# Refining a minibinder against an Activator of Hsp90 ATPase homologue-like protein

The target was an Activator of Hsp90 ATPase homologue 1/2-like C-terminal domain-containing protein, possibly represented here by a single domain.

Target sequence: MDLAKFRPATVYTIYIAASPEKVWQALTSAEFSRQYFFGFAVEADLRAGGAFIVRAPDGSEHIGGQVIVCEPPQRLTITWDVNWPGLVDALGRTLVTYEIEAAGDAVRLTMTEAHERPLSDDILSGGRAGWPAILSSLKSLLETGKPLAVKMAPPTRMLAALKAIGIKVP

Its binding site consisted mostly of loops and helices, and faced a 74-residue minibinder with three helices.

Starting binder sequence: SLREEVEETEKELEEKGDKMSEDELFFYFYKLIEYIIAILNNLPEEEKEGQIKKYKKNIEEDFELYEKLKKEKQ

Predicted starting complex, target first:
Amino acid sequence: MDLAKFRPATVYTIYIAASPEKVWQALTSAEFSRQYFFGFAVEADLRAGGAFIVRAPDGSEHIGGQVIVCEPPQRLTITWDVNWPGLVDALGRTLVTYEIEAAGDAVRLTMTEAHERPLSDDILSGGRAGWPAILSSLKSLLETGKPLAVKMAPPTRMLAALKAIGIKVP
Amino acid sequence: SLREEVEETEKELEEKGDKMSEDELFFYFYKLIEYIIAILNNLPEEEKEGQIKKYKKNIEEDFELYEKLKKEKQ
């Protein structure tokens, strides 16, 4: 896998009132991810070459990734391969990088999605809609003890994708 | 093929959607949309408009099914 081929396309930076170690723990454990990631569970073997799995609420492995860079608590790079047959072959591979930097009493967390192949805005719109909800819920969980009570309904993320390909939606 | 995966996903929604949780229902519809967008992404630009027309009716029907099943769970 040639990391030099990957180009960043989606970047979000947020600030969380938590320690770097707590943010790291929340990004890498099922206990936390089930809460902020809307029932999805992160299962990670935190070493280069280890598995990084995001398990969907139905028990399936939604993401069957591998750890590429693991520098706790500052940096985690994983492959973000959606386990739906044929999708990686059709679109190429994706890397997600989390960077955690101390910023006074807070942490600055940056999430970067980078892609092996050029992708249209239609393809990118799904992640660009989904990541803000996930990251906002993570922030809420760590700062207040409660994730956001936002349902993953299709309005913003799916509606944007449907509109982009010319399908009329309410 | 990606087209076969679209058909299988539509079949699962039709056959099992009434037993899915709201989160599972969203997940399966999201899967359907991602497959269709992947099909369109792999086409020459001049062919995309015609393929969108072919999928439009099916996608509208699938979205109506999704909305119906979602309302029944509320």

The binder's second helix made most of the contacts, running from the target's Asp58, past Trp84, to Leu91 and Ile123. The first helix touched the target's Pro85 and Gly86, while the third reached toward its C-terminal end.

All structures and binding effects were computed rather than measured. Each candidate was made from the best design so far, the incumbent, and compared with it.

## 1. F29A

The binder's Phe29, on the second helix, rested against the target's Met158. When it came to F29A, predicted binding got worse, and the starting design remained the incumbent. The candidate could not be placed reliably on the target. Alanine probably left too little hydrophobic bulk here.

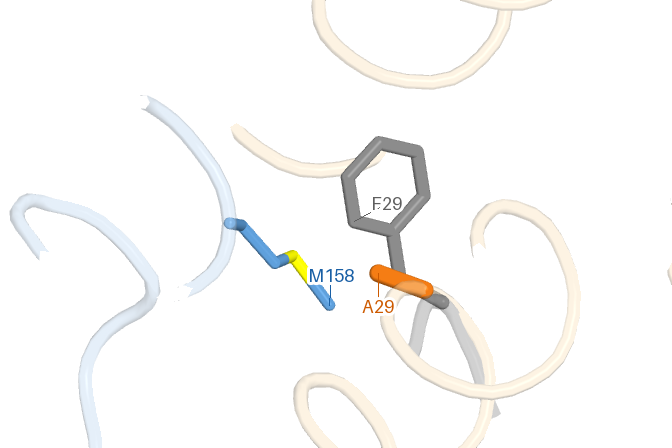
F29A beside the target's Met158, overlaid on the earlier pose, with the old side chain gray, the new one orange and the target blue. The close-ups each come from a single predicted structure, whose polar contacts are dashed; a bond that most other predictions lack is treated as absent in the text.

## 2. Y35F

The binder's Tyr35 lay against the target's Trp84 and Pro85 and hydrogen-bonded to the Pro85 backbone. Y35F made predicted binding weaker and was dropped. No dependable pose emerged, but phenylalanine differs only in lacking the hydroxyl, so losing that hydrogen bond was the likely cost.

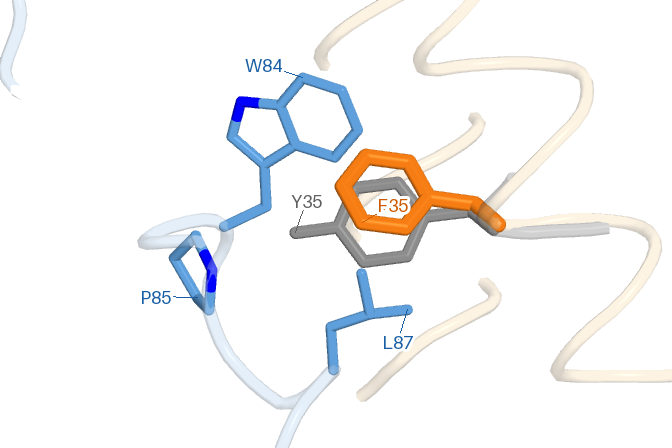
Y35F on the earlier pose, with the target's Trp84, Pro85 and Leu87.

## 3. F29L

This mutation put leucine in place of the binder's Phe29, next to the target's Met158. With F29L, affinity was predicted to hold about steady, and the incumbent stayed. Leu29 only grazed the target's Pro154. Elsewhere, the binder's Glu60 gained a hydrogen bond to the target's Lys168 backbone, while some second-helix packing was lost. Read alongside alanine, this suggested that hydrophobic bulk mattered more than aromaticity.

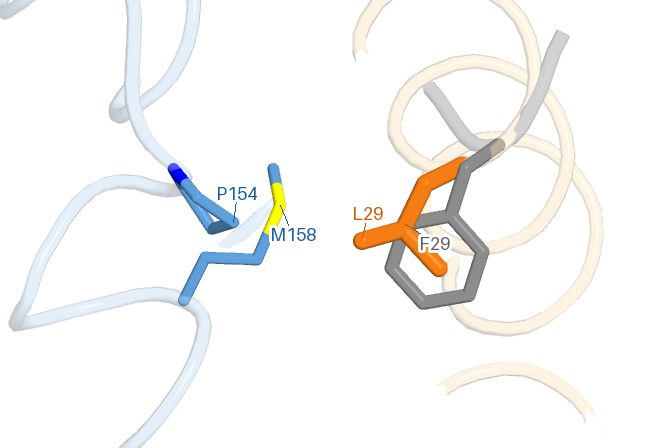
F29L with the target's Pro154 and Met158.

## 4. Y28W

The binder's Tyr28 made only glancing contact with the target's Asp58. As for Y28W, modelled binding got worse, and the candidate was set aside. Its placement was uncertain, and so faint an original contact did not explain the loss.

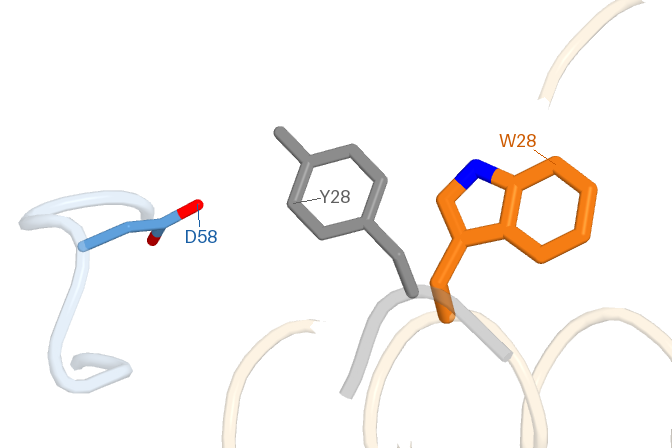
Y28W on the earlier pose, near the target's Asp58.

## 5. F27K

The binder's Phe27 nestled among the target's Phe40, Ala56, His62 and Trp84. F27K made computed binding weaker and was not kept. No convincing pose was found. This largely aromatic pocket probably suited a flat ring better than a flexible, charged chain that prefers water.

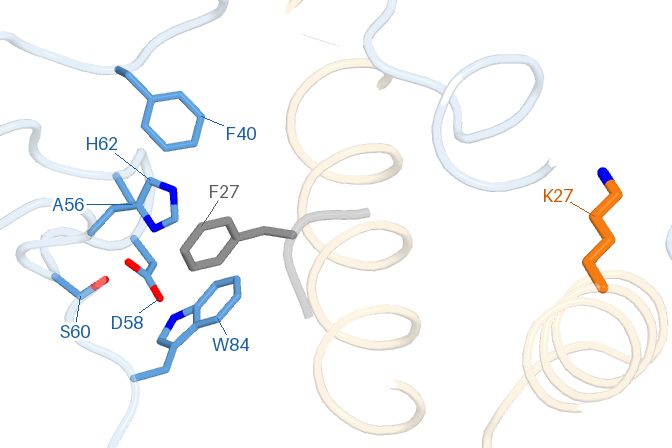
F27K on the earlier pose, among the target's Phe40, Ala56, His62 and Trp84.

## 6. Y30T

The binder's Tyr30 touched the target's Trp84 and Arg157, hydrogen-bonding to the latter. Once the binder carried Y30T, its predicted affinity fell, so tyrosine stayed. The complex was poorly defined. Threonine may have been too short to reach the target, and its branching near the backbone tends to disfavor helices.

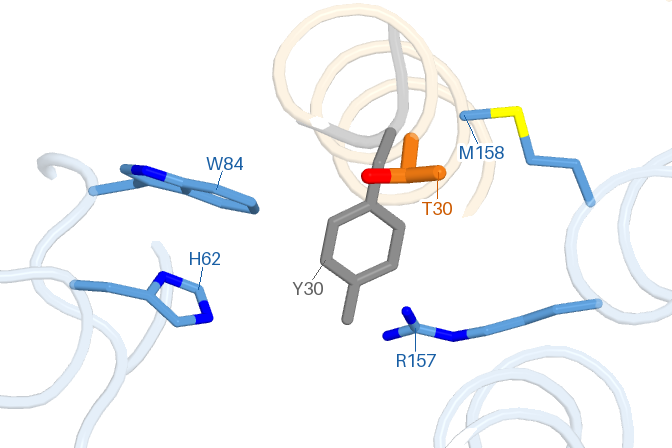
Y30T on the earlier pose, with the target's His62, Trp84, Arg157 and Met158.

## 7. E5F + F26L + E67V

The binder's Glu5 touched the target's Pro85, Phe26 lay against Met152 and Pro154, and Glu67, on the third helix, had no steady partner. When it came to E5F + F26L + E67V, predicted binding got worse, and none was retained. The pose was unreliable. Losing the ring at position 26 could have hurt, but the three effects could not be separated.

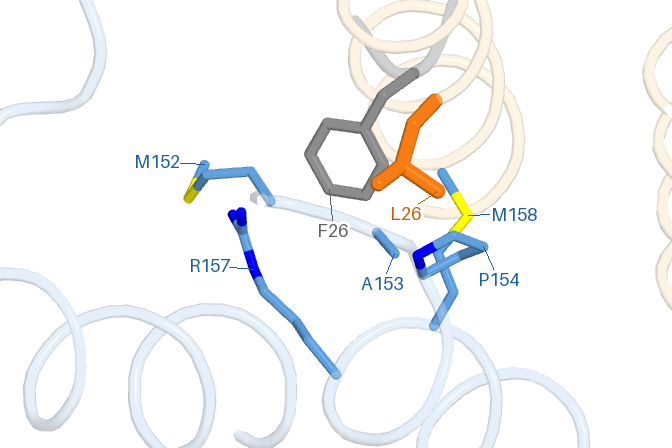
F26L on the earlier pose, near the target's Met152, Ala153 and Pro154.

## 8. I52W

The binder's Ile52, on the third helix, brushed the target's Ile165. I52W made modelled binding weaker and was discarded. The candidate had no clear placement; the large indole may have crowded either the interface or the binder's own helices.

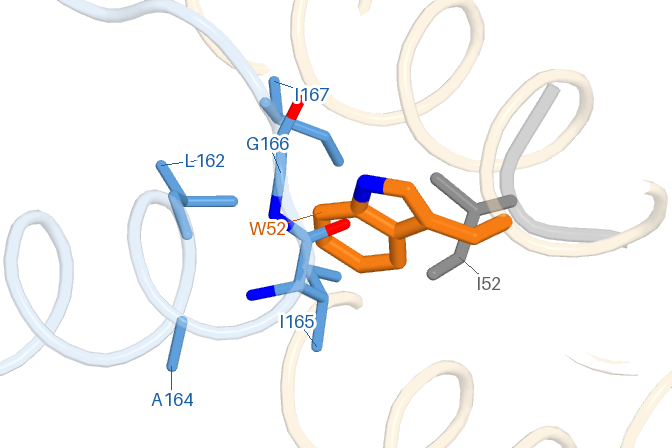
I52W on the earlier pose, with the target's Leu162, Ile165 and Ile167.

## 9. K31L

The binder's Lys31 lay along the target's Trp84. With K31L in place, expected affinity fell, leaving the incumbent unchanged. New contacts could not be assigned. Lysine can lay its long chain and positive charge against an aromatic ring, which shorter, branched leucine perhaps could not imitate.

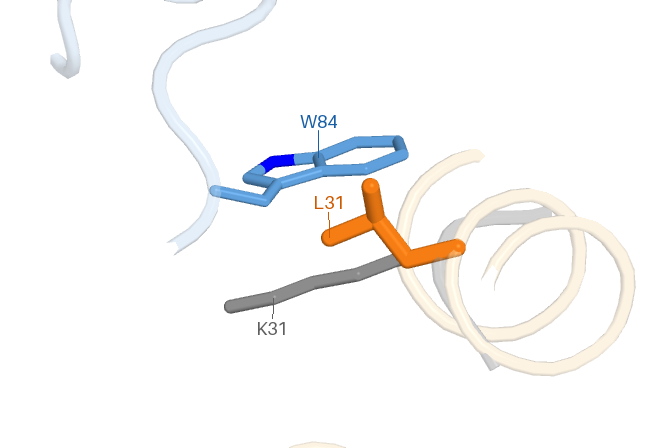
K31L on the earlier pose, beside the target's Trp84.

## 10. Y28K

Lysine next replaced the binder's Tyr28, which scarcely reached the target's Asp58. In the case of Y28K, predicted binding got far better, and this candidate became the incumbent.

Lys28 pressed against Asp58 and formed a salt bridge, a charge pairing that plausibly drove the gain. The pose also shifted: the binder's Phe27 reached the target's Pro57 and Tyr30 reached Pro154, while Phe29 left Met158.

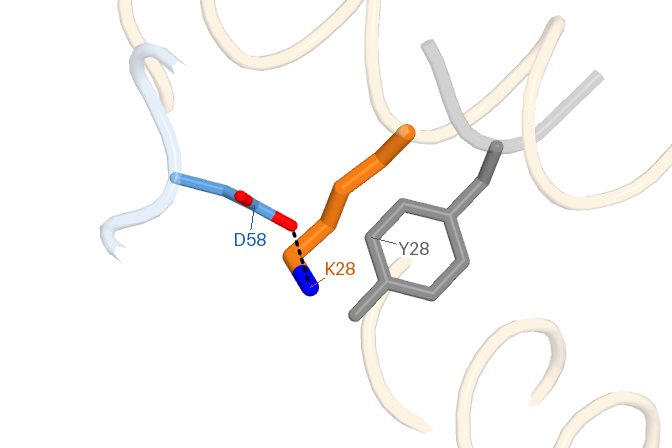
Y28K with the target's Asp58.

## 11. D23I + E24H + F27S

The binder's Asp23 now touched the target's Phe38 and Pro57, Glu24 met Asp58, and Phe27 occupied the pocket around Phe40 and His62. D23I + E24H + F27S made predicted binding far weaker, and the Y28K design stood. No trustworthy pose resulted. Serine probably left the pocket unfilled, though either neighboring mutation could have contributed.

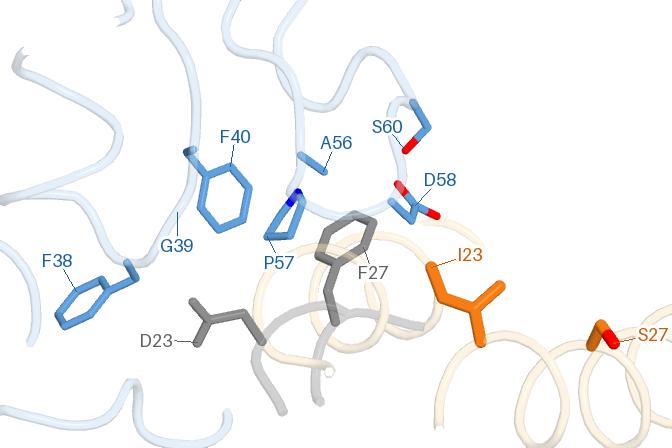
F27S and D23I on the earlier pose, with the target's Phe38, Phe40, Pro57 and Asp58.

## 12. L32Q

The binder's Leu32 sat on the second helix without lasting target contact. When the binder carried L32Q, its computed affinity fell sharply, so leucine stayed. The pose was uncertain, and interface contacts offered no explanation. Leu32 may have supported the binder's hydrophobic core, where a polar amide would fit poorly.

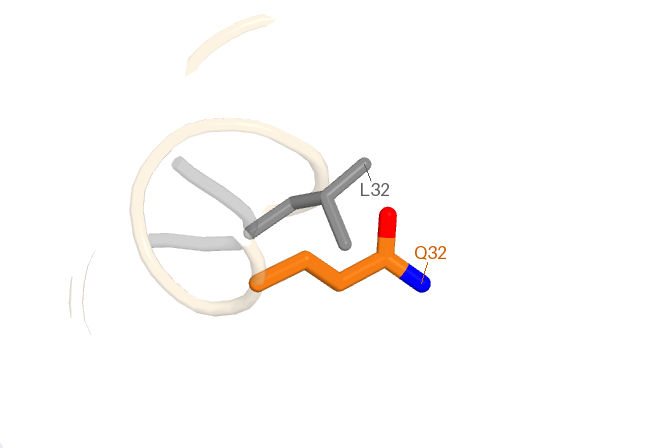
L32Q on the earlier pose, with no target residue close enough to draw.

## 13. Y30L

In the incumbent, the binder's Tyr30 rested on the target's Pro154 and Met158. When it came to Y30L, modelled binding got better, giving a new incumbent with Y28K + Y30L.

Leu30 kept those contacts and added the target's Trp84, Met152 and Pro155, although the binder's Leu40 lost touch with Ile165. Leucine apparently suited this nonpolar patch, offering more reach than threonine and a more compact shape than tyrosine.

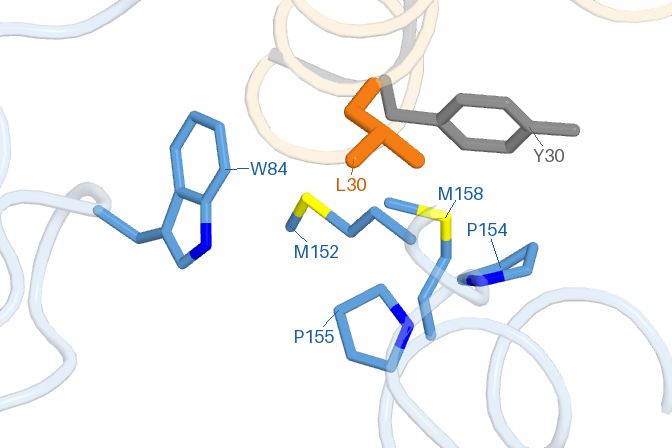
Y30L among the target's Trp84, Met152, Pro154, Pro155 and Met158.

## 14. L2F + F27N + K31E

The binder's Leu2, on the first helix, touched the target's Pro85, while Phe27 filled its pocket and Lys31 flanked Trp84. L2F + F27N + K31E made predicted binding much weaker and was rejected. The candidate lacked a credible pose. Positions 27 and 31 had each been sensitive alone, making them likely contributors, but their shares were unknown.

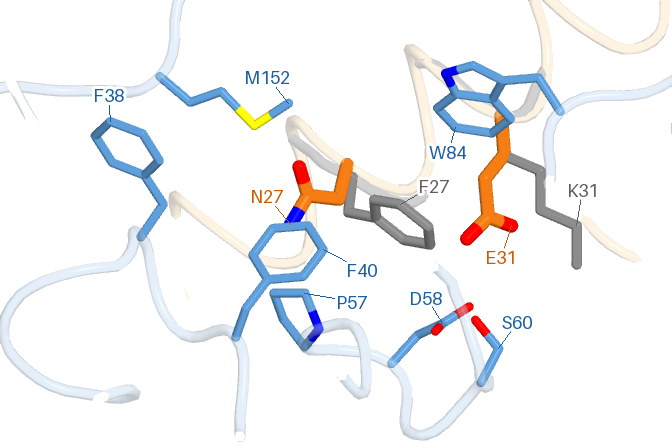
F27N and K31E on the earlier pose, with the target's Phe40, Pro57, Asp58 and Trp84.

## 15. F27Y + K28W + E34S

The binder's Phe27 sat in the aromatic pocket, and Lys28 paired with the target's Asp58. Its Glu34 touched the target's Trp84 and Met158 and formed a salt bridge with Arg157. With F27Y + K28W + E34S, predicted affinity rose greatly, and all three joined Y30L in the new incumbent.

Tyr27 remained against the target's Phe40, Ala56, His62 and Trp84 and added hydrogen bonds to His62 and Trp84. Trp28 had no persistent target contact, Ser34 touched Trp84, and both salt bridges disappeared.

A hydroxyl pairing with the pocket's ring nitrogens was an attractive explanation, but no candidate isolated it. Tryptophan at position 28 had been unfavorable in the starting design, so here it may have been merely tolerated, or outweighed.

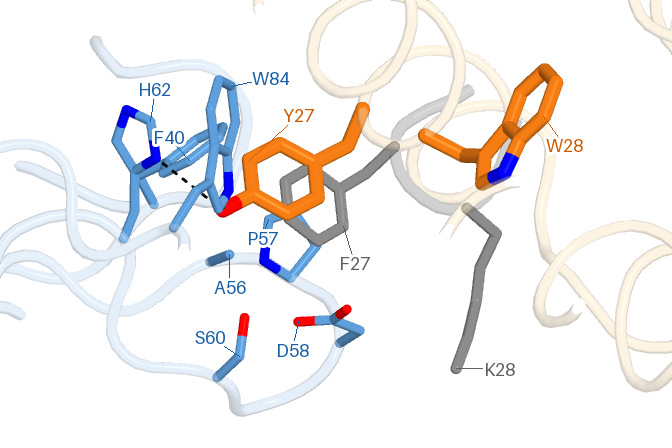
F27Y and K28W with the target's Phe40, Ala56, Asp58, His62 and Trp84.

## 16. L2M + Y27Q + E67W

The binder's Leu2 now touched the target's Gly86 and Ala90, Tyr27 was hydrogen-bonded in its pocket, and Glu67 met Pro170. As for L2M + Y27Q + E67W, computed binding got far worse, and the incumbent held.

Met2 kept Ala90, and Trp67 reached Pro154 as well as Pro170, but Gln27 touched only His62. The binder's Glu22 also lost its salt bridge to the target's Lys151. Removing the pocket's ring was a plausible cause, though the accompanying mutations left this unproven.

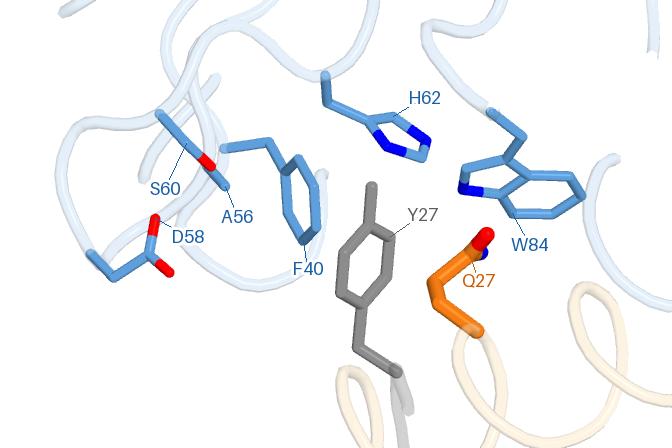
Y27Q with the target's Phe40, Ala56, His62 and Trp84.

## 17. K56Y

The binder's Lys56, on the third helix, leaned on the target's Ile167. K56Y made predicted binding far weaker and was not carried forward. Tyr56 still touched Ile167, but the pose moved: the binder's Phe26 lost the target's Pro155, and Phe29 lost Leu159 and Pro170. Accommodating the rigid ring may have disturbed packing along the second helix.

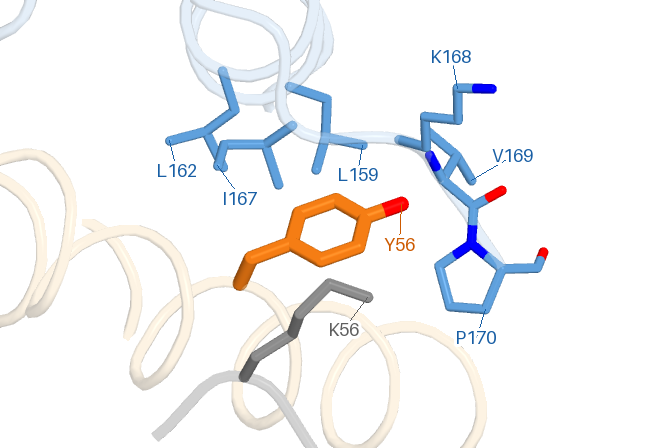
K56Y near the target's Leu159, Ile167 and Pro170, with the old binder laid onto the new pose.

## 18. F63E

The binder's Phe63, also on the third helix, lay against the target's Leu162, Val169 and Pro170. When the binder carried F63E, its expected affinity fell steeply, so phenylalanine stayed. Glu63 merely skimmed the target's Leu159, and the binder's Phe26, Phe29 and Ile33 lost some packing. A carboxylate was probably a poor match for this hydrophobic surface.

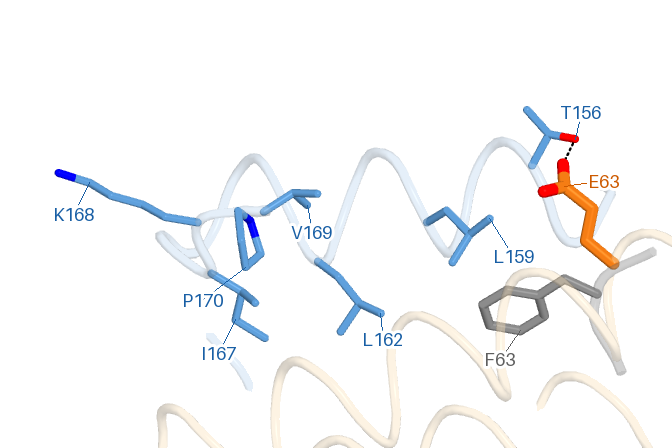
F63E with the target's Leu159, Leu162, Val169 and Pro170.

## The resulting design

Candidate 15 was the overall best. It differed from the starting design by F27Y + Y28W + Y30L + E34S and was predicted to bind far better.

Final binder sequence: SLREEVEETEKELEEKGDKMSEDELFYWFLKLISYIIAILNNLPEEEKEGQIKKYKKNIEEDFELYEKLKKEKQ

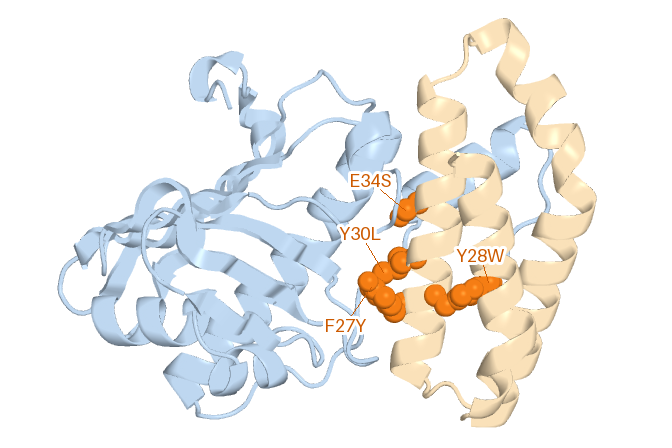
The whole final complex, with the target pale blue, the binder pale orange and side chains that differ from the start as orange spheres.

## What this target wants from a binder

The predictions favored an interface carried by the binder's second helix. Position 27 called for an aromatic ring among the target's Phe40, Ala56, His62 and Trp84, with tyrosine adding hydrogen bonds in the best design. Around it, the binder fared best with phenylalanine or leucine at 29, leucine at 30, lysine at 31 beside the target's Trp84, and tyrosine at 35 to reach the Pro85 backbone. On the third helix, the predictions favored hydrophobic Phe63 against the target's C-terminal patch, and flexible lysine over tyrosine at 56.

Position 28 depended on context. Lysine opposite the target's Asp58 gave a large predicted gain alone, yet the best design did without that salt bridge.

The predictions argued against removing the ring at 27, shrinking 29 or 30 to a small residue, dropping the hydroxyl at 35, introducing bulky rings at 52 or 56, and placing a negative charge at 63. They also favored keeping Leu32 hydrophobic, even though it had no steady contact with the target.